A binder for the DUF4279 domain-containing protein from Pseudomonadota had to cover a chemically mixed site, where aromatic rings lay among acidic and basic side chains on a set of strands and their adjoining loops. The problem was to cover the rings without leaving nearby polar groups short of partners.

Target sequence: MPFDTYAYFYVRDFEGKAEQVTDLLKLTPTRTWMKGELGPANRPRKFSNWELQSSLPRTEAFQDRHLVTLLEALEGRREQILEAVSKYKCGLQGVGYYTNENPGFHMDSQLISRIAALGLSVDFDLYCNCEHDDPGA

The starting design, a 90-residue helical minibinder, served as the first reference: GRRRRNKLSEFIFFLQQILRERKLTRDKIKKLIEKSKVSEKNKKLLIEILEAVVEMDKEGFDSIEDIAFEFEDDFDPNAEEIFAQLRKAA

Co-folded model of the target and the binder:
């Protein structure tokens, strides 16, 4: 599979249960965990987490498309998101694992402005292990 | 910090790929880690990461981020030197 790419809005480091964040935002999360829950390697989670992932499939390589889709879900909750930003660690996270090509992506000024209007930062963890010669071989 | 987490995520992604493409087996990777010149503490950490990647792939759960979140505080940047050895062997 040449792509595993996704993006999400997150709320982290809340002290109560994840349902508290759901009640604040009136949005159904795609994933939550509590600090102290065991993760996939049986180590305790180091922070509480509430995520709403882009509804686009993970085969959608372009990060801007995931971000636009997230904004469509979030913009009706602007006041609630700004409140969450004032209380918790929030932001947008793009993630991409590419194997054959690095497609890149583009953010026009409108997209940038829409993110900023929600008080959100955006970060990208994009990795390409593409079939190029290994320089250390 | 972020640089440490990014290097860990690159390593996990690399391990997942060589296992899925059958370029090296779990046992061969484990042996290469055990023969390496990194500290015994780092060998134990790298083997723990390897086993987490194997278990993630076996169950069909595919979250490099989750593994990285669990190990980022313990990950020693010097441990990534094994990365070049594994890449050469693959």

All structures and outcomes here were computed, so they are plausible predictions that no experiment has checked.

The first mutant, with valine in place of Ser9 and lysine in place of Glu65, was predicted to be severely damaging. Glu65 had hydrogen-bonded to target Tyr6 and Tyr8. Lysine traded those bonds for a salt bridge with target Asp125, which the glutamate's charge had opposed, while Val9 added contact with target Tyr97. The tyrosine bonds may have mattered more than the charge match.

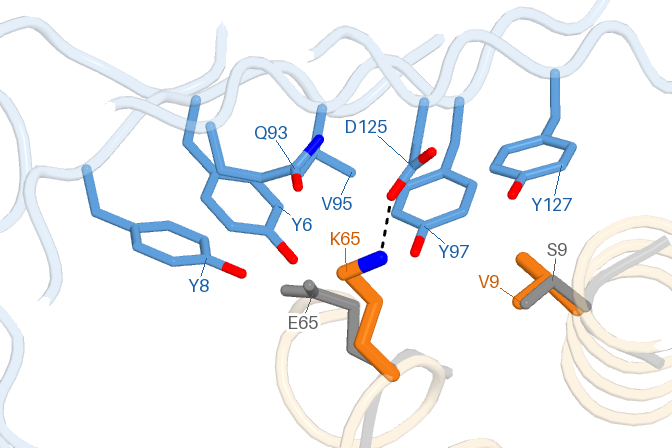
Lysine in place of Glu65 and valine in place of Ser9 near target Tyr6, Tyr8, Asp125 and Tyr127, with old side chains gray, new ones orange and target residues blue. Only one of the repeated predictions is pictured each time, with dashes for its possible hydrogen bonds; the description keeps to bonds found in a majority of the models.

Lysine in place of Glu10, tyrosine in place of Phe13 and asparagine in place of Asp66 were together predicted to bind worse. The binder shifted, and Tyr13 kept only Tyr97 from the broad target patch that phenylalanine had covered. Asn66 gave up salt bridges with target Arg31 and Arg45 for hydrogen bonds to target Arg12 and Glu51. Lys10 still lay against target Tyr127.

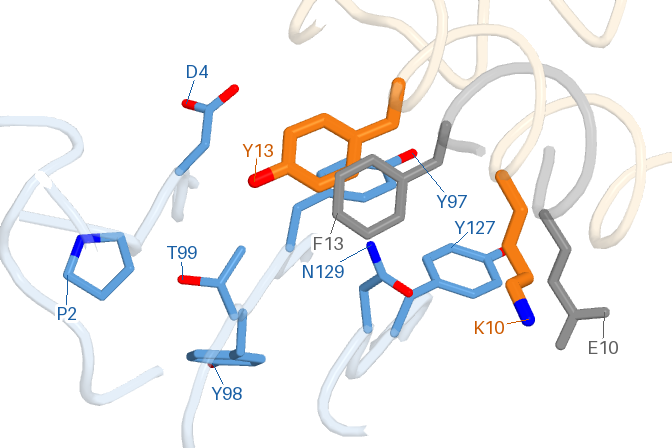
Tyrosine in place of Phe13 and lysine in place of Glu10, with target Tyr97, Tyr127 and Asn129.

A mutant with alanine in place of Phe13, isoleucine in place of Phe14 and glutamine in place of Phe69 underperformed badly in silico. No reliable complex emerged. Phe14 had only grazed the target, but Phe13 had covered target Tyr97 and Tyr127, and Phe69 had met target Trp33 and Phe47. Stripping rings from both patches probably removed too much packing.

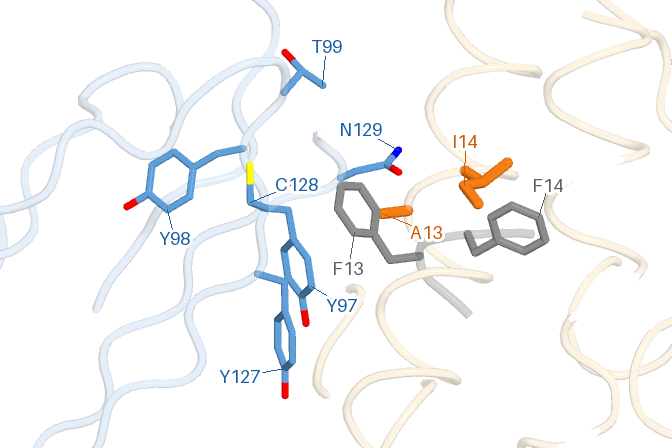
Alanine in place of Phe13 and isoleucine in place of Phe14, with target Tyr97, Tyr127 and Asn129.

Lysine in place of Arg2, phenylalanine in place of Gln17 and tyrosine in place of Phe71 were predicted to be tolerated. Lys2 paired with target Asp123 and Asp125, although binder Arg5 lost its bridge to the latter. Phe17 additionally reached target Met1, and Tyr71 retained the packing on target Ala41 and Arg43. With no net gain, the starting design remained the reference.

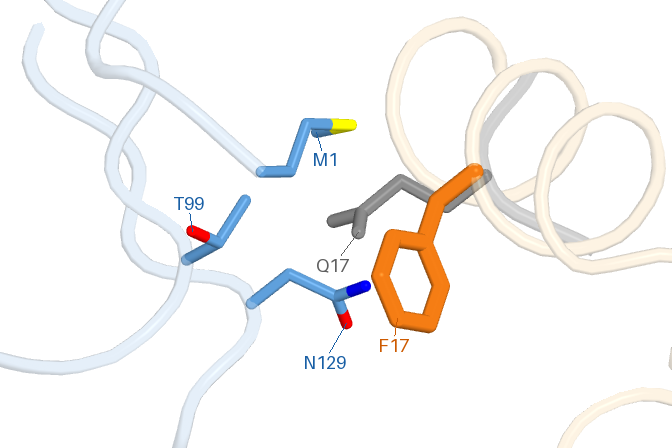
Phenylalanine in place of Gln17, beside target Met1, Thr99 and Asn129.

Next came tyrosine in place of Phe13, proline in place of Ile64 and serine in place of Asp66, a combination predicted to be advantageous. The binder settled into a new position, where Tyr13 hydrogen-bonded to target Asp4 and still touched target Tyr97. Pro64 also met that ring and may have steadied the start of helix 4. Ser66 gave up the aspartate's salt bridges but lay against target Trp33, with a backbone hydrogen bond to target Arg45. Tyr13 had also appeared in a weaker mutant, so its value may have depended on its companions. All three mutations entered the new reference.

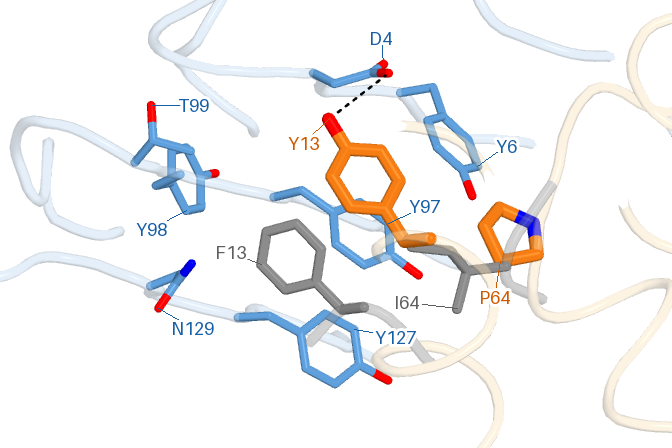
Tyrosine in place of Phe13 and proline in place of Ile64, with target Asp4, Tyr6 and Tyr97.

Tyrosine in place of Glu10, lysine in place of Tyr13 and aspartate in place of Gly60 were expected to hurt. Tyr10 gained a hydrogen bond to target Asn129, and Lys13 formed a salt bridge with target Asp4, but Asp60 lost the backbone bond that glycine had made to target Arg31. Losing either the aromatic ring or the loop's flexible glycine could have outweighed the gains.

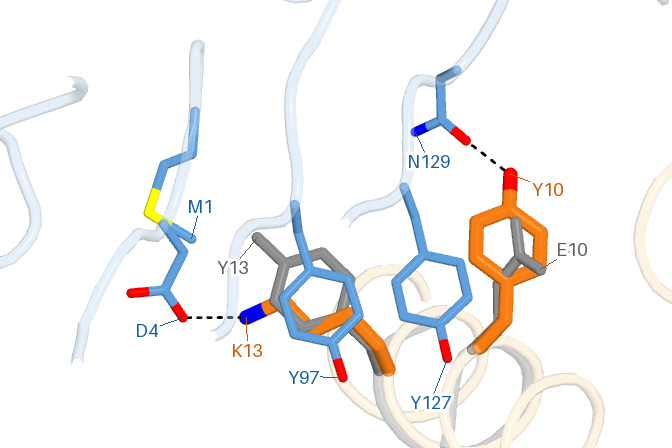
Lysine in place of Tyr13 and tyrosine in place of Glu10, near target Asp4, Tyr97, Tyr127 and Asn129.

With aspartate in place of Asn6, phenylalanine in place of Leu45 and leucine in place of Pro64, the design was predicted to bind far worse. Asp6 still bonded to target Tyr127, Leu64 still met target Tyr97, and Phe45 made no lasting contact, so these sites explained little. Elsewhere, binder Tyr13 lost its packing on target Asp4. An added negative charge near target Asp125, or the loss of proline's rigidity, might have contributed.

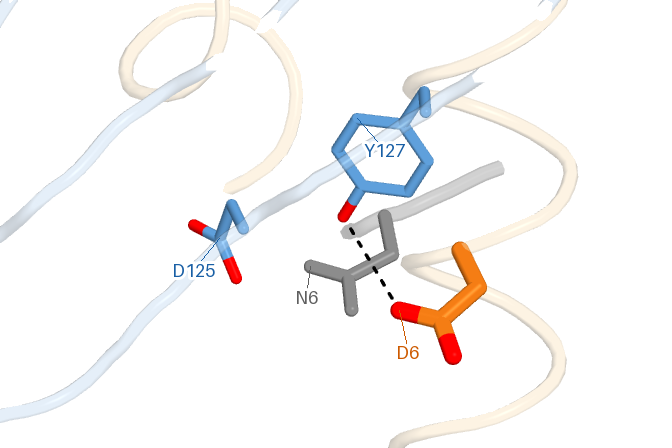
Aspartate in place of Asn6, beside target Asp125 and Tyr127.

Asparagine in place of Ser63, combined with leucine in place of Glu70, outperformed the reference in silico. Asn63 stayed against target Tyr6 and added hydrogen bonds to target Gln53 and Arg58. Leu70 surrendered a salt bridge with target Arg45 but kept the backbone bond to target Arg43, packed along both arginines and reached target Pro40. Proline rings and arginine stems offer nonpolar surface, which plausibly suited leucine. The pair was carried forward as the reference, with their separate contributions unresolved.

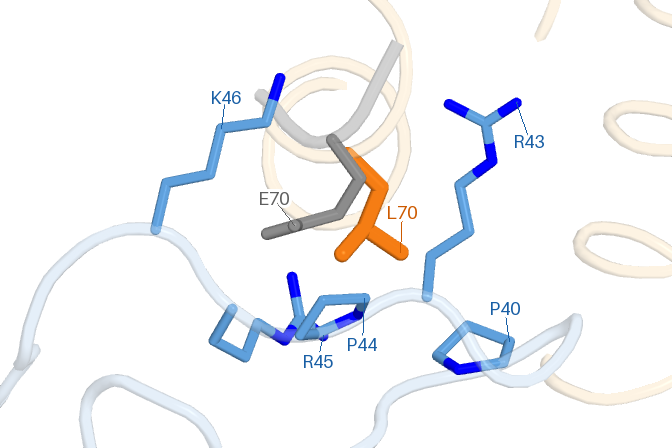
Leucine in place of Glu70, among target Pro40, Arg43 and Arg45.

Isoleucine in place of Pro64, leucine in place of Glu65 and methionine in place of Leu70 were predicted to be highly damaging. The binder could not be placed with confidence, leaving no new contacts to interpret. Leucine could not supply Glu65's hydrogen bonds to target Tyr6 and Tyr8, but the other mutations, also on helix 4, may have shared the blame.

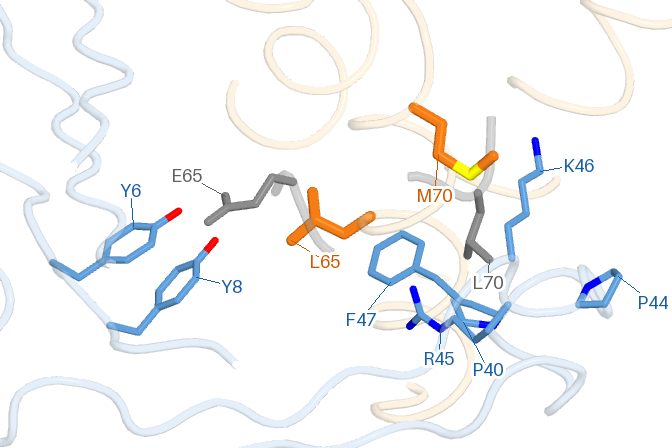
Methionine in place of Leu70 and leucine in place of Glu65, overlaid on the reference pose near target Tyr6, Tyr8, Pro40 and Arg45.

Glycine in place of Ser9, glutamine in place of Glu10 and glutamate in place of Asp73 made little predicted difference. Ser9 had been only marginally in contact, and Gln10 lay on target Tyr127 as glutamate had. Glu73 lost the salt bridge with target Lys46, suggesting that this pairing was dispensable.

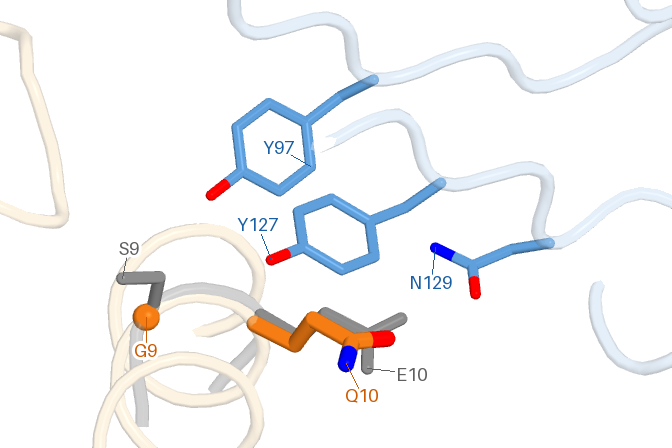
Glutamine in place of Glu10 and glycine in place of Ser9, with target Tyr97, Tyr127 and Asn129.

A mutant carrying threonine in place of Ser9, leucine in place of Glu65 and tyrosine in place of Lys88 was expected to hurt substantially. Leu65 lost the bonds to target Tyr6 and Tyr8, the binder moved, and its Arg2 and Asn6 let go of target Asp125. Thr9 only brushed target Tyr127, and position 88 stayed outside the interface. The missing carboxylate seemed the likeliest cause.

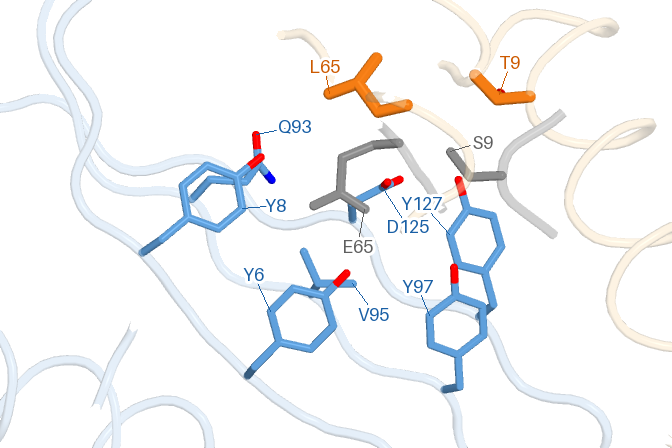
Leucine in place of Glu65 and threonine in place of Ser9, near target Tyr6, Tyr8, Asp125 and Tyr127.

Threonine in place of Asn42 and tyrosine in place of Phe69 were predicted to be tolerated. Position 42 had no sustained contact either way. Tyr69 preserved the aromatic packing against target Trp33 and Phe47 and hydrogen-bonded to target Arg12, while binder Asn6 lost its bond to target Asp125. The reference was retained.

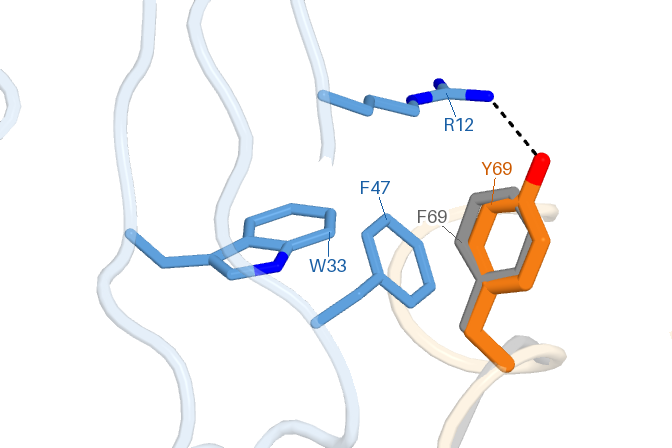
Tyrosine in place of Phe69, with target Arg12, Trp33 and Phe47.

Leucine in place of Pro64, asparagine in place of Leu70 and arginine in place of Phe71 sharply underperformed in silico. No dependable binding arrangement was found. Besides removing the proline, these mutations replaced nonpolar side chains that had rested on target Arg43, and Arg71 could have repelled that residue.

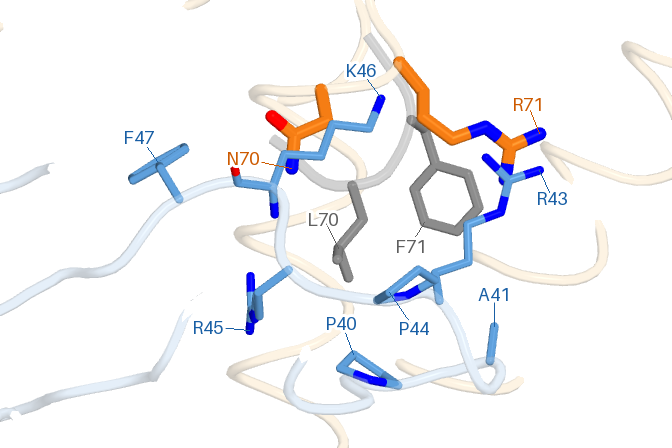
Asparagine in place of Leu70 and arginine in place of Phe71, superimposed on the reference pose by target Pro40, Arg43 and Arg45.

With alanine in place of Glu10 and serine in place of Glu65, binding was predicted to be worse. Ala10 still touched target Tyr127, whereas Ser65 scarcely reached target Tyr6 and Tyr8 and bonded to neither. Binder Arg2 and Asn6 also lost target Asp125. Polarity without glutamate's length and charge appeared insufficient.

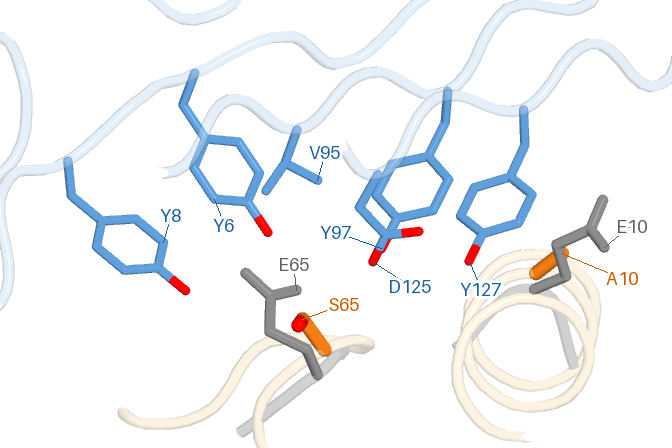
Serine in place of Glu65 and alanine in place of Glu10, with target Tyr6, Tyr8 and Tyr127.

Valine in place of Ser9, phenylalanine in place of Ala52 and glutamine in place of Leu70 were predicted to bind much worse. Gln70 kept the backbone bond to target Arg43 but lost leucine's packing. Val9 met target Tyr127, Phe52 sat on target Pro40, and the binder shifted, with Arg2 and Asn6 releasing target Asp125. Lost packing at 70 or added bulk at 9 or 52 could have been responsible.

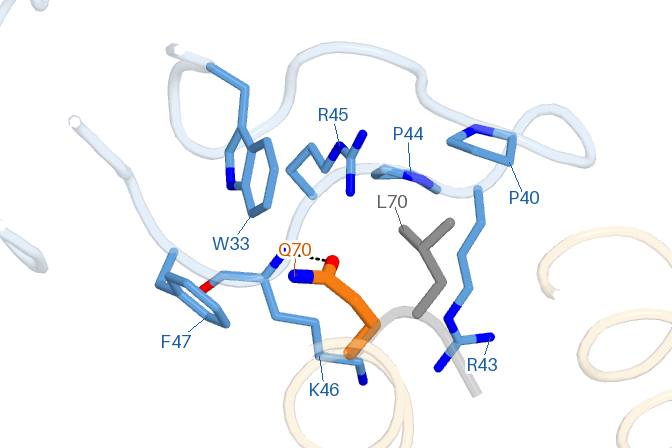
Glutamine in place of Leu70, near target Pro40, Arg43 and Arg45.

The combination of glycine in place of Ser66, tyrosine in place of Phe69 and tryptophan in place of Phe71 was predicted to be damaging. Gly66 lost the backbone bond to target Arg45, and neither it nor Tyr69 packed against target Trp33. Trp71 still lay on target Arg43. As Tyr69 had been tolerated earlier, suspicion fell on the helix-loosening glycine or the larger tryptophan.

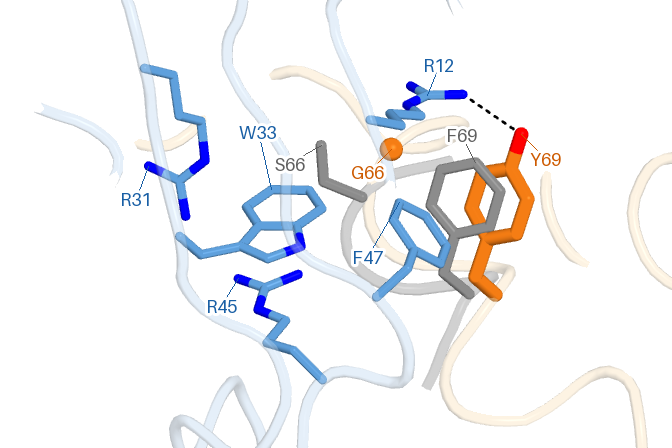
Tyrosine in place of Phe69 and glycine in place of Ser66, with target Arg12, Trp33, Arg45 and Phe47.

Leucine in place of Ile47 with tyrosine in place of Phe69 performed on a par with the reference in silico. Position 47 stayed clear of the target. Tyr69 kept phenylalanine's packing and again bonded to target Arg12, so its hydroxyl seemed to fit without adding much.

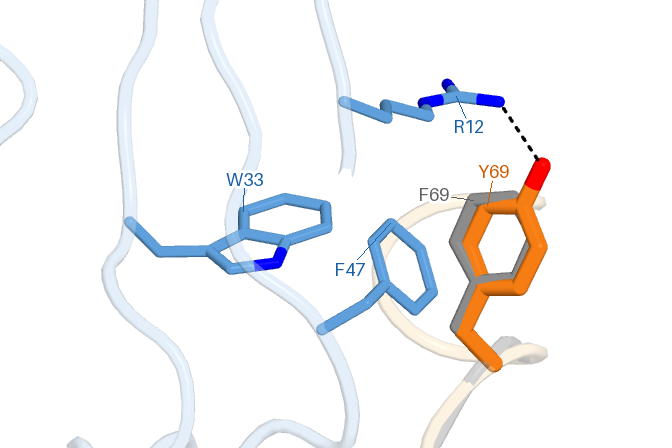
Tyrosine in place of Phe69, beside target Arg12, Trp33 and Phe47.

Threonine in place of Asn42 and lysine in place of Phe61 were expected neither to help nor to hurt. Neither original residue had a persistent contact, and Lys61 only skimmed target Arg31. Binder Asp62 gained a salt bridge with target Arg45, perhaps offsetting small losses at binder Asn63, Ser66 and Phe69.

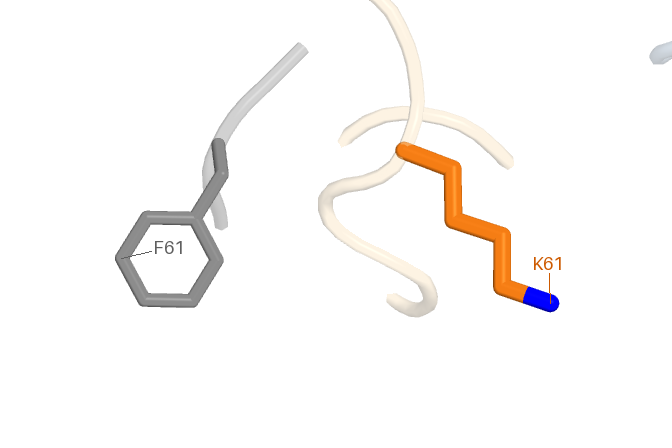
Lysine in place of Phe61, with the reference binder overlaid on the mutant's pose and no target residue near enough to draw.

The best design overall was therefore the reference carrying Tyr13, Asn63, Pro64, Ser66 and Leu70. It had a confidently modelled interface and was predicted to bind far better than the starting design.

Final sequence: GRRRRNKLSEFIYFLQQILRERKLTRDKIKKLIEKSKVSEKNKKLLIEILEAVVEMDKEGFDNPESIAFLFEDDFDPNAEEIFAQLRKAA

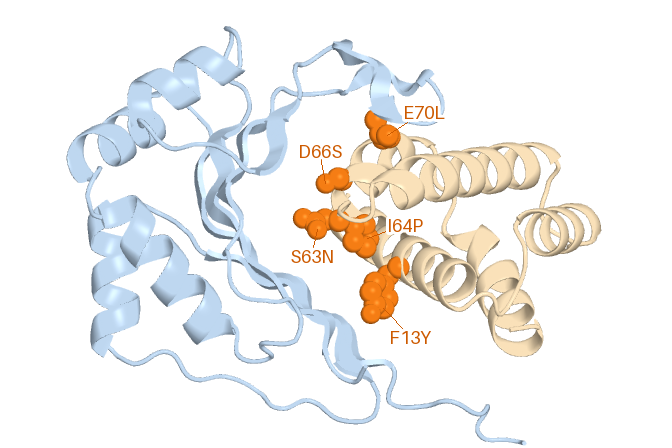
The whole final complex, with the target pale blue, the binder pale orange and side chains that differ from the start as orange spheres.

The predictions favored an interface built around binder helix 4 and the loop before it. They pointed to asparagine at 63 for target Gln53 and Arg58, proline at 64 against target Tyr97, glutamate at 65 for target Tyr6 and Tyr8, and serine at 66 beside target Trp33. Phenylalanine or tyrosine suited position 69, against target Trp33 and Phe47, and leucine suited position 70, along target Pro40, Arg43 and Arg45. On helix 1, the favored arrangement had Tyr13 meeting target Asp4 and Tyr97, with a basic residue at 2 and asparagine at 6 facing target Asp125. Positions 42, 47, 61 and 73 accepted the replacements tried.

The predictions disfavored replacing Glu65, Pro64 or Leu70, removing the ring at 13, and placing valine or threonine at 9, although each of these was tested only alongside other mutations. Across the site, they tended to favor close packing and well-placed hydrogen bonds over additional salt bridges.